Changes to a minibinder against the Kineococcus DnaK suppressor protein

The surface covered by the binder on the DnaK suppressor protein from Kineococcus was mostly helical. It combined small and aliphatic residues with several acidic side chains, and extended to a patch containing valine and arginines. The binder was a 63-residue minibinder that met this surface with two helices.

Target sequence: MDADTARERLLSLRAQLEEDIAGIESAREGGVSADDGPEGGGDRGDAAAHEQIAEETAALVQAARRRMEDVDEALRRVEEGTYGISVVSGEPIPEERLEVRPDALYKADEEDAYLQGTRVGAGDVRGTD

Starting binder sequence: SKSDIIMLFYLLRMLQRAINEFEKSEGEEDLSEEDREEIEKLKKVYKRLSGLFKEEIEKELNQ

Computed backbone of the complex, before any changes:
């Protein structure tokens, strides 16, 4: 994939992620102000559904924000001329992978190594020493 | 409620995008066992949220 195509795909992906997050945040604010009155309580099954939705929402929004970080890093690498080179191994990322995931920073078999490098903060946070 | 419908719409769109990306990768390159497990997790979440989405829409249509 050439740099101009990668840039366009990355910007489009970024815009989609931003729209998803913004739409969810806007709906959450609108729903919080909604007054169901006495009959709002009649949807006890909805209360359980709302808790499930809240949990799934938090996870998906967090994943989308992490993916935006990858998109921004990939955009930097397009400008640097290093796009398509694995940050883990320095080897080329297969073009088939970049066609599906233009924000890919590593090869498919490098995910554990990449996450372990970034997950040092999750399991061994330097600021928690 | 209407806010639940909107939230579910965007959640389902995010999930569908991710699932489509995995399935396209499956046809173009071999996926790891972890990737295949991730697809199955995403599909389970998608199915569950689709059911809730349908229920919420039916409630709004029956007002």
């Amino acid at each position: 994939m050439d740099a101009d195509t990668a840039r366009e795909r990355l910007l489009s992906l970024r815009a989609q992620l931003e729209e998803d997050i913004a739409g969810i945040e806007s709906a959450r604010e609108g729903g919080v102000s909604a007054d169901d009155g006495p009959e709002g309580g009649g949807d006890r099954g909805d209360a359980a559904a709302h808790e499930q939705i809240a949990e799934e929402t938090a996870a998906l929004v967090q994943a989308a924000r992490r993916r935006m970080e990858d998109v921004d890093e990939a955009l930097r690498r397009v400008e640097e001329g290093t796009y398509g080179i694995s940050v883990v191994s320095g080897e080329p990322i297969p073009e088939e992978r970049l066609e599906v995931r233009p924000d890919a920073l590593y090869k498919a078999d490098e995910e554990d190594a990449y996450l372990q490098g970034t997950r040092v903060g999750a399991g061994d946070v330097r600021g928690t020493d | 409620s209407k806010s639940d419908i909107i939230m579910l719409f965007y959640l389902l769109r995010m999930l569908q995008r991710a699932i489509n990306e995995f399935e396209k990768s499956e046809g173009e390159e071999d996926l790891s066992e972890e990737d295949r497990e991730e697809i199955e997790k995403l599909k389970k979440v998608y199915k569950r949220l689709s059911g809730l989405f349908k229920e919420e829409i039916e409630k709004e249509l029956n007002q």

All structures and effects on binding described here were computed by a predictive model, and none were measured in a laboratory. Each round changed the reference, meaning the best binder so far, and was compared with it.

Round 1 changed R to P at position 17 of the starting binder and gave a large predicted loss. The arginine had formed a hydrogen bond with target Q16 and a salt bridge with target D20, whereas the variant could not be placed reliably. Proline lacks both the charged group and the backbone NH that supports a helix, so it probably disturbed the first helix as well as these contacts.

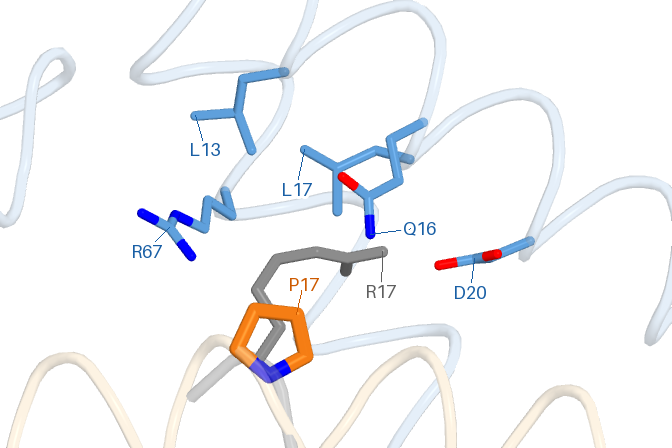
R to P at position 17 near target Q16 and D20, with the old side chain in gray, the new one in orange and target residues in blue. Each close-up shows one of several predicted models, with close polar atoms joined by dashes; the text goes by what most predictions agree on, which may be fewer bonds.

In round 2, M to A at position 14 was predicted to be strongly deleterious. The methionine had rested against target D20, I24 and L60, and without it the model found no dependable binding arrangement. Alanine was probably too short to fill this largely nonpolar space.

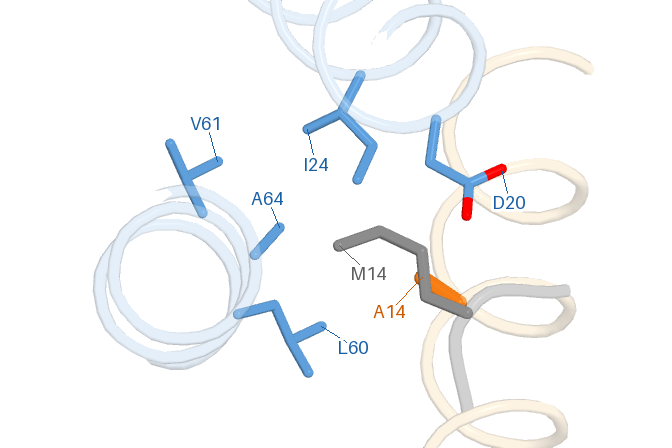
M to A at position 14, with target D20, I24 and L60.

Round 3 tried L to F at position 11, with a large predicted loss. The leucine had fitted among target I24, T57 and L60, but the variant's position on the target was uncertain. Both side chains are hydrophobic, which suggested that the ring's bulk or rigid shape was the difficulty.

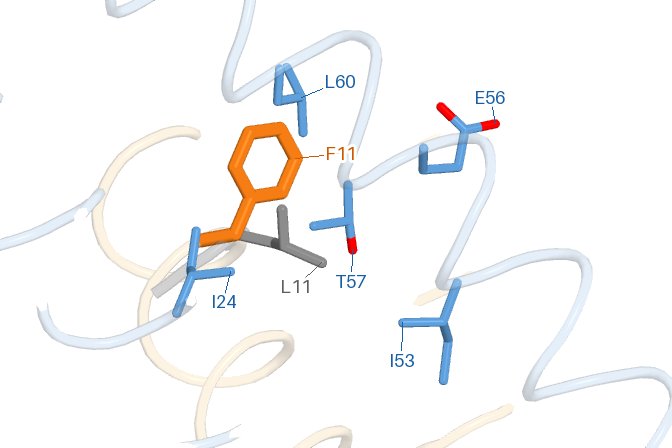
L to F at position 11, with the variant overlaid on the earlier pose beside target I24, T57 and L60.

Round 4 changed L to R at position 52, in the second helix, and a predicted gain made this the reference. The leucine had packed against target A49, while the arginine only grazed target I53. Binder L8 and L49 lost their packing, and binder E56 was no longer close to the like-charged target D46. Reduced repulsion may have helped, but the contacts offered no clear explanation.

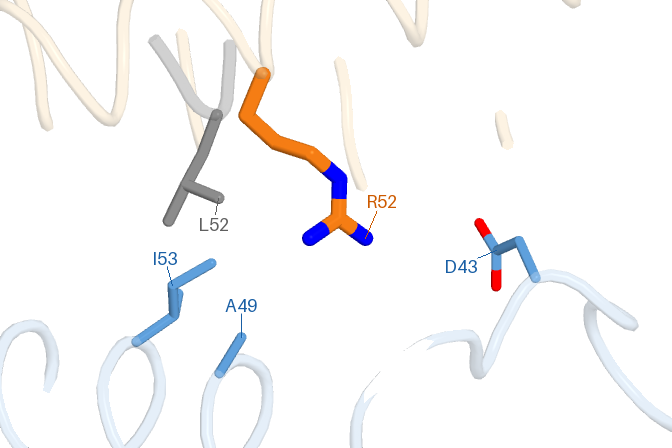
L to R at position 52, with target D43, A49 and I53.

E to P at position 21, in round 5, was predicted to be deleterious. Proline kept the contact with target V100 but gave up the salt bridge to target R67. That loss, perhaps with strain in the helix, apparently outweighed new contacts from binder F22 and D35 to target R101.

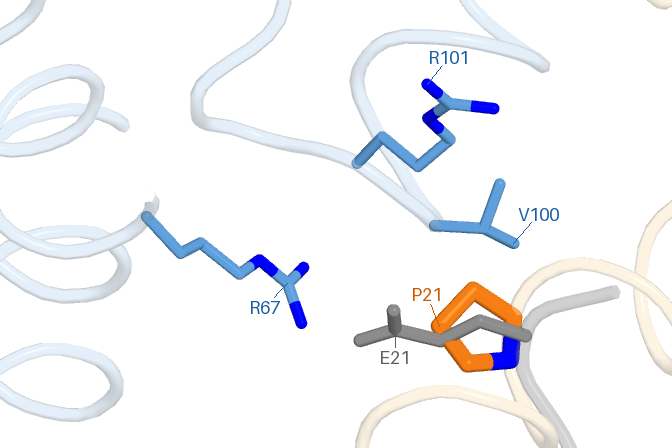
E to P at position 21, with target R67, V100 and R101.

Round 6 changed S to F at position 3 and produced a predicted gain. Near the start of the first helix, serine had scarcely reached target A27, G30 and G31, whereas phenylalanine packed against them. Alanine and glycine leave a helix surface exposed, plausibly giving a flat ring room to lie on it. The change was carried forward.

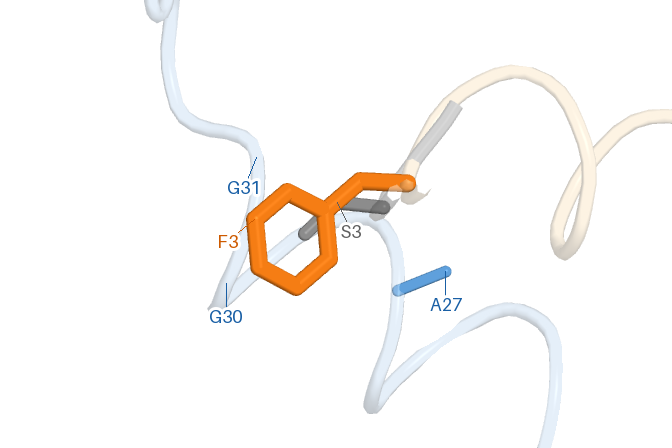
S to F at position 3, with target A27, G30 and G31.

In round 7, R to Y at position 17 brought a predicted loss. Tyrosine lay against target Q16 but reproduced neither the hydrogen bond to it nor the salt bridge to target D20. Binder Y10 also lost packing against target E19 and D20. Together with the proline result, this suggested that arginine's polar contacts mattered here.

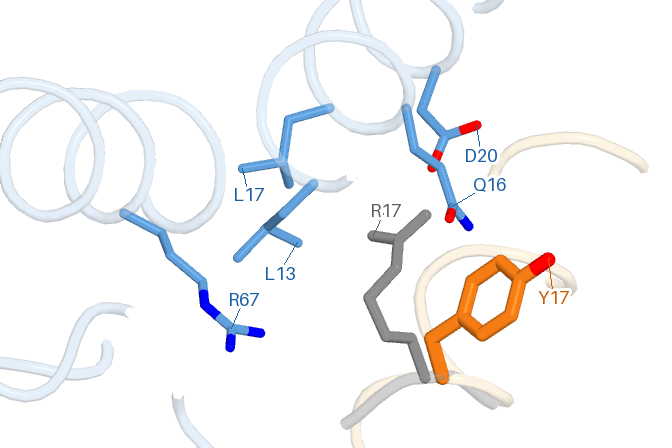
R to Y at position 17, with target Q16 and D20.

Round 8, E to D at position 28, was predicted to be neutral, and the reference stood. The glutamate had been near the like-charged target E96, while the shorter aspartate made no consistent contact. Any repulsion at this end of the first helix seemed to cost little.

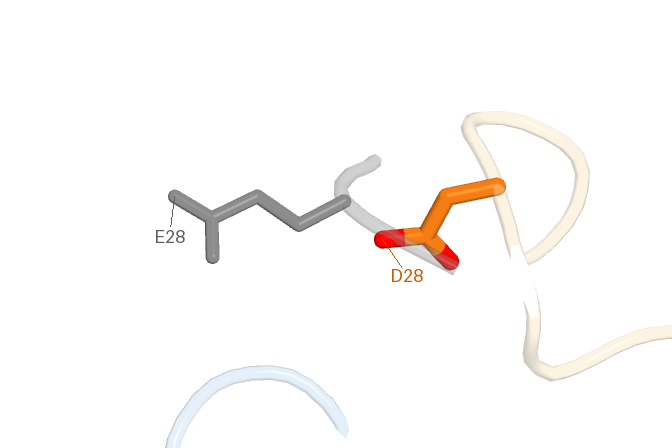
E to D at position 28, with the old binder overlaid on the new pose and no target residue near enough to draw.

Round 9 introduced S to L at position 25, which was predicted to be beneficial and was kept. A hydrogen bond to target R101 gave way to packing against target R97, V100 and R101. Arginines have aliphatic stems, so together with valine they can offer leucine a nonpolar surface. This packing probably outweighed the new proximity of binder E34 and D35 to the acidic target D112 and E111.

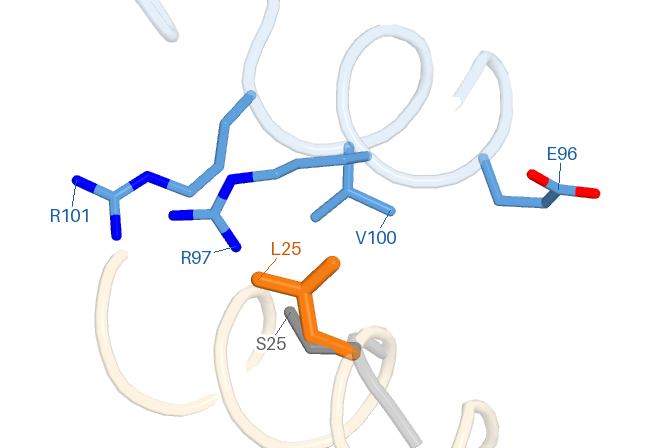
S to L at position 25, with target R97, V100 and R101.

Round 10 combined K to A at position 24, E to D at position 34 and R to A at position 52, with essentially no predicted change. Binder A24 still touched target V100, and binder D34 remained near target D112. Binder A52 only brushed target I53, which gained a contact with binder L49. The set was not adopted, but it suggested that the gain at position 52 had not strictly required arginine.

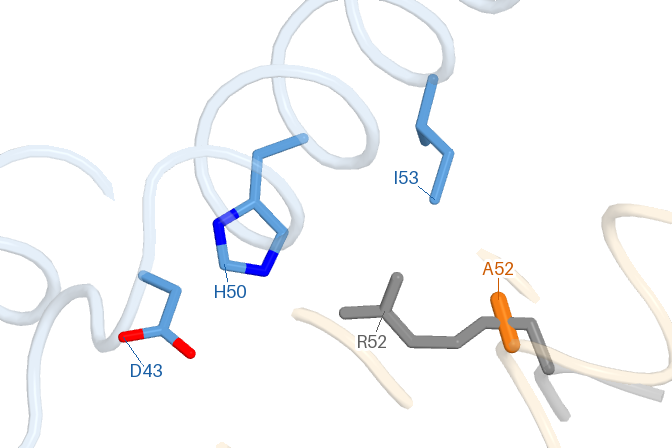
R to A at position 52, with target D43, H50 and I53.

In round 11, E to Q at position 28 was predicted to be neutral. Both side chains lay against target E96. Binder D30 gained a backbone hydrogen bond and a salt bridge with target R97, yet these brought no evident advantage, and the glutamate stayed.

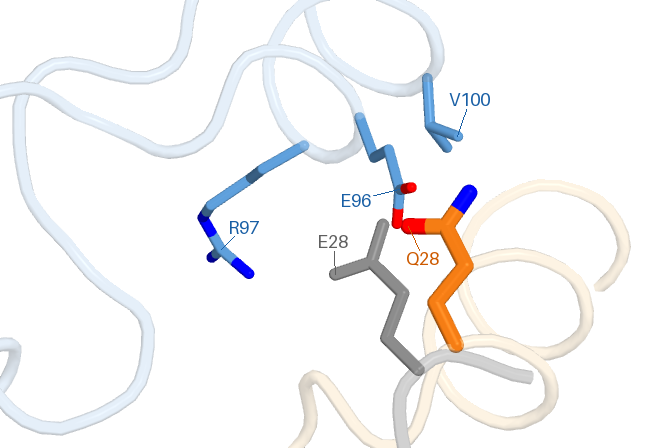
E to Q at position 28, with target E96, R97 and V100.

Round 12 changed M to I at position 7 and gave neither a predicted gain nor a loss. Methionine had made glancing contacts with target I24, A27, R28, I53 and T57, while isoleucine settled against A27 and R28. Binder L8 gained target I53 as binder L11 lost target I24, possibly an even exchange. Methionine was retained.

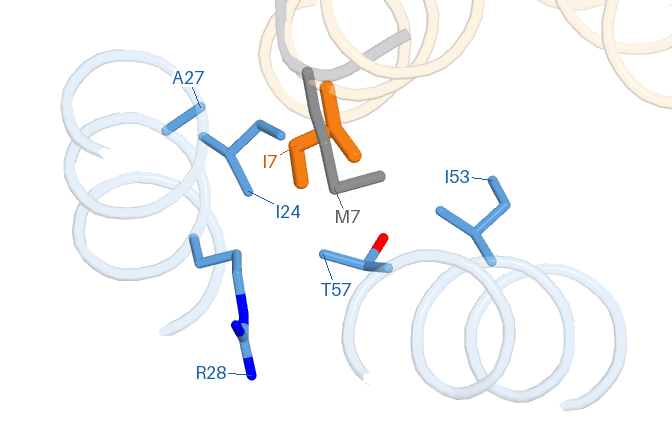
M to I at position 7, with target I24, A27, R28 and I53.

Round 13 combined F to L at position 22, L to I at position 25 and R to K at position 48, and the predicted loss was large. Position 22 lost its faint contact with target R101, binder I25 touched only R101, and binder K48 did not maintain the salt bridge to target E56. The binder shifted, forming new second-helix contacts while its F3 left target G30 and A34. No single change could be blamed.

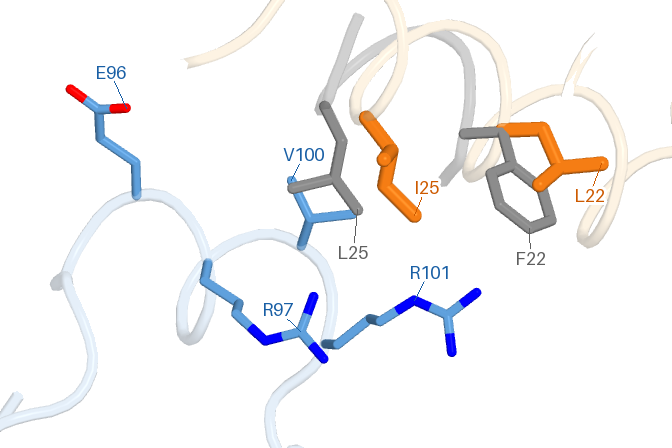
L to I at position 25 and F to L at position 22, with target R97, V100 and R101.

In round 14, M to K at position 7, K to R at position 24 and L to E at position 25 were together predicted to be strongly deleterious. Binder R24 kept the contact with target V100, and binder E25 even formed salt bridges with target R97 and R101. Binder K7 made only light contacts but brought a charge near the nonpolar target I24 and I53. The cost of taking charged groups out of water may have exceeded the benefit of pairing them, although the changes were not separated.

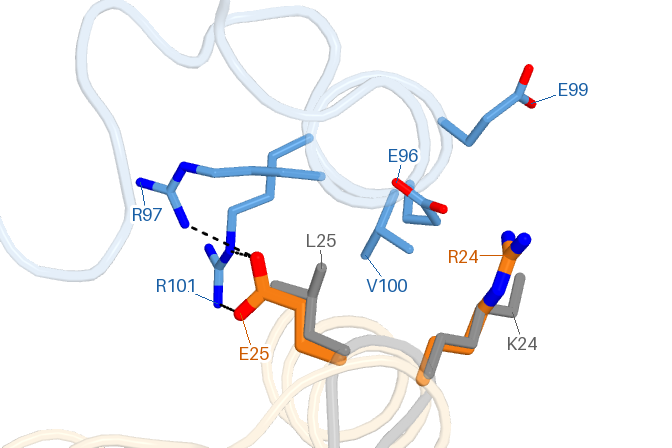
L to E at position 25 and K to R at position 24, with target R97, V100 and R101.

Y to H at position 10, in round 15, was predicted to be neutral and was not kept. Histidine preserved the packing against target D20, G23 and I24, reached target E19 and made a hydrogen bond to D20. That bond may merely have replaced one with water.

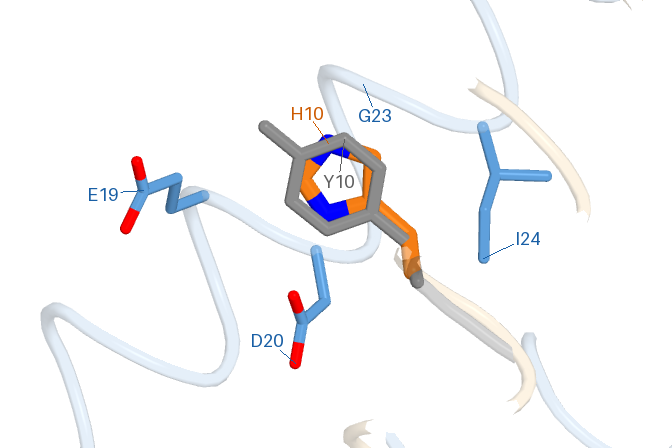
Y to H at position 10, with target E19, D20, G23 and I24.

Round 16 joined D to M at position 4, M to L at position 14 and D to E at position 35, for a predicted gain. Binder D4 had been near the acidic target D43, whereas methionine packed against target H50 and I53. Binder L14 kept target D20 and exchanged target I24 and L60 for A64. Position 35 traded a like-charge approach to target E111 for a salt bridge with target R97, which binder D30 also engaged. Better charge matching and added packing were plausible causes, but no change could be credited alone. All three entered the reference.

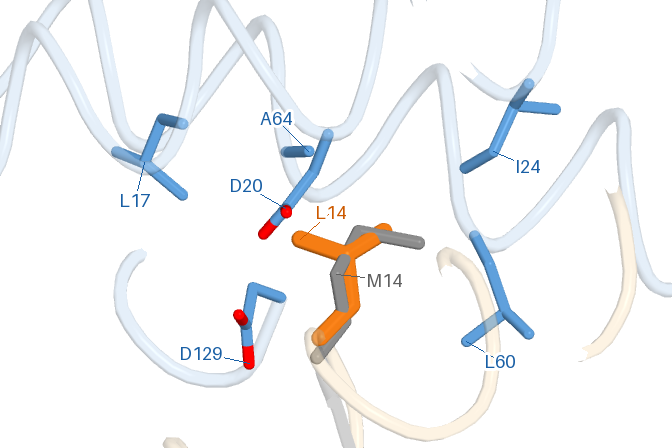
M to L at position 14, with target D20, I24, L60 and A64.

Round 17 repeated Y to H at position 10 on this reference, again with no appreciable predicted effect. Histidine added the same contact with target E19 and hydrogen bond to target D20. Either ring seemed adequate over target G23 and I24, and tyrosine stayed.

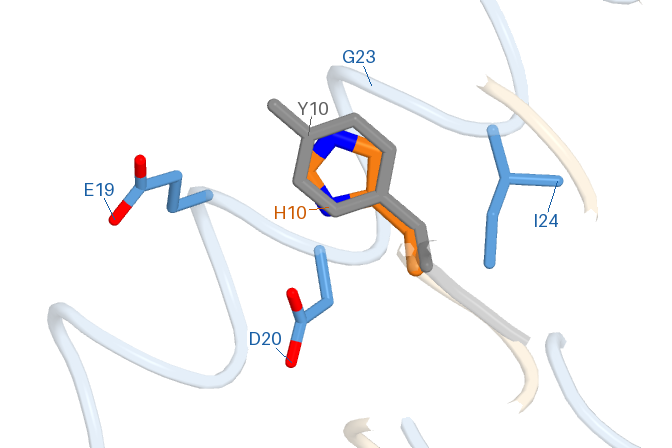
Y to H at position 10, beside target E19, D20, G23 and I24.

Round 18 changed L to F at position 49, which was predicted to be neutral and was not adopted. Leucine had only skimmed target I53, E56 and L60, while phenylalanine packed against them. The contacts did not explain why this closer fit brought no benefit.

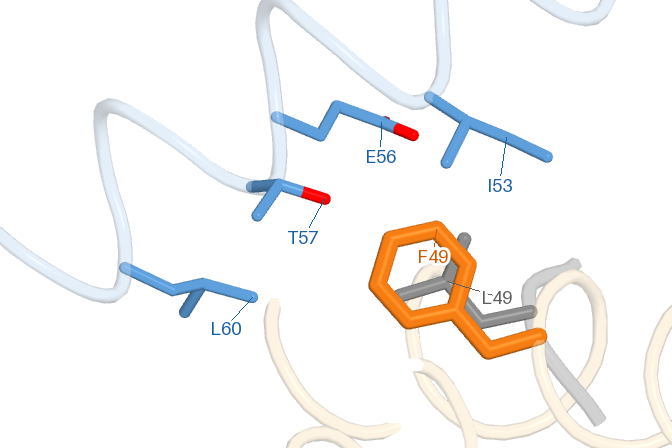
L to F at position 49, with target I53, E56 and L60.

The best design overall was the reference from round 16, carrying F3, M4, L14, L25, E35 and R52. It showed a large predicted gain over the starting binder, and its interface was modelled with confidence.

Final binder sequence: SKFMIIMLFYLLRLLQRAINEFEKLEGEEDLSEEEREEIEKLKKVYKRLSGRFKEEIEKELNQ

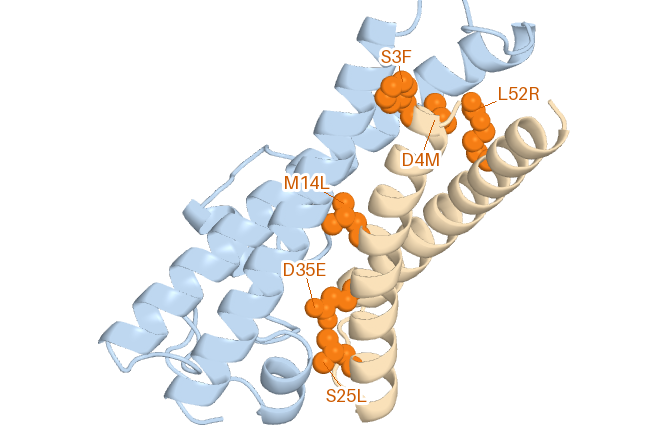
The final complex, with the target in pale blue, the binder in pale orange and side chains that differ from the start as orange spheres.

The predictions favored a binder whose first helix laid nonpolar side chains of suitable size along the target. These included an aromatic ring at position 3 over target G30 and G31, leucine at 11 against target I24 and L60, methionine or leucine at 14, and leucine at 25 against target R97, V100 and R101. They also favored complementary charges, with binder R17 facing target D20 and binder E21 facing target R67. Support for binder M4, E35 and R48 came only from combined changes, while positions 10, 28 and 49 tolerated the alternatives tried.

The predictions disfavored proline within the first helix, phenylalanine at binder position 11, alanine at 14 and tyrosine at 17. They also went against the combinations that placed charges at 7 and 25, or that reduced packing at 25 while removing the salt bridge at 48. An extra hydrogen bond or salt bridge was not by itself a reliable sign of better predicted binding.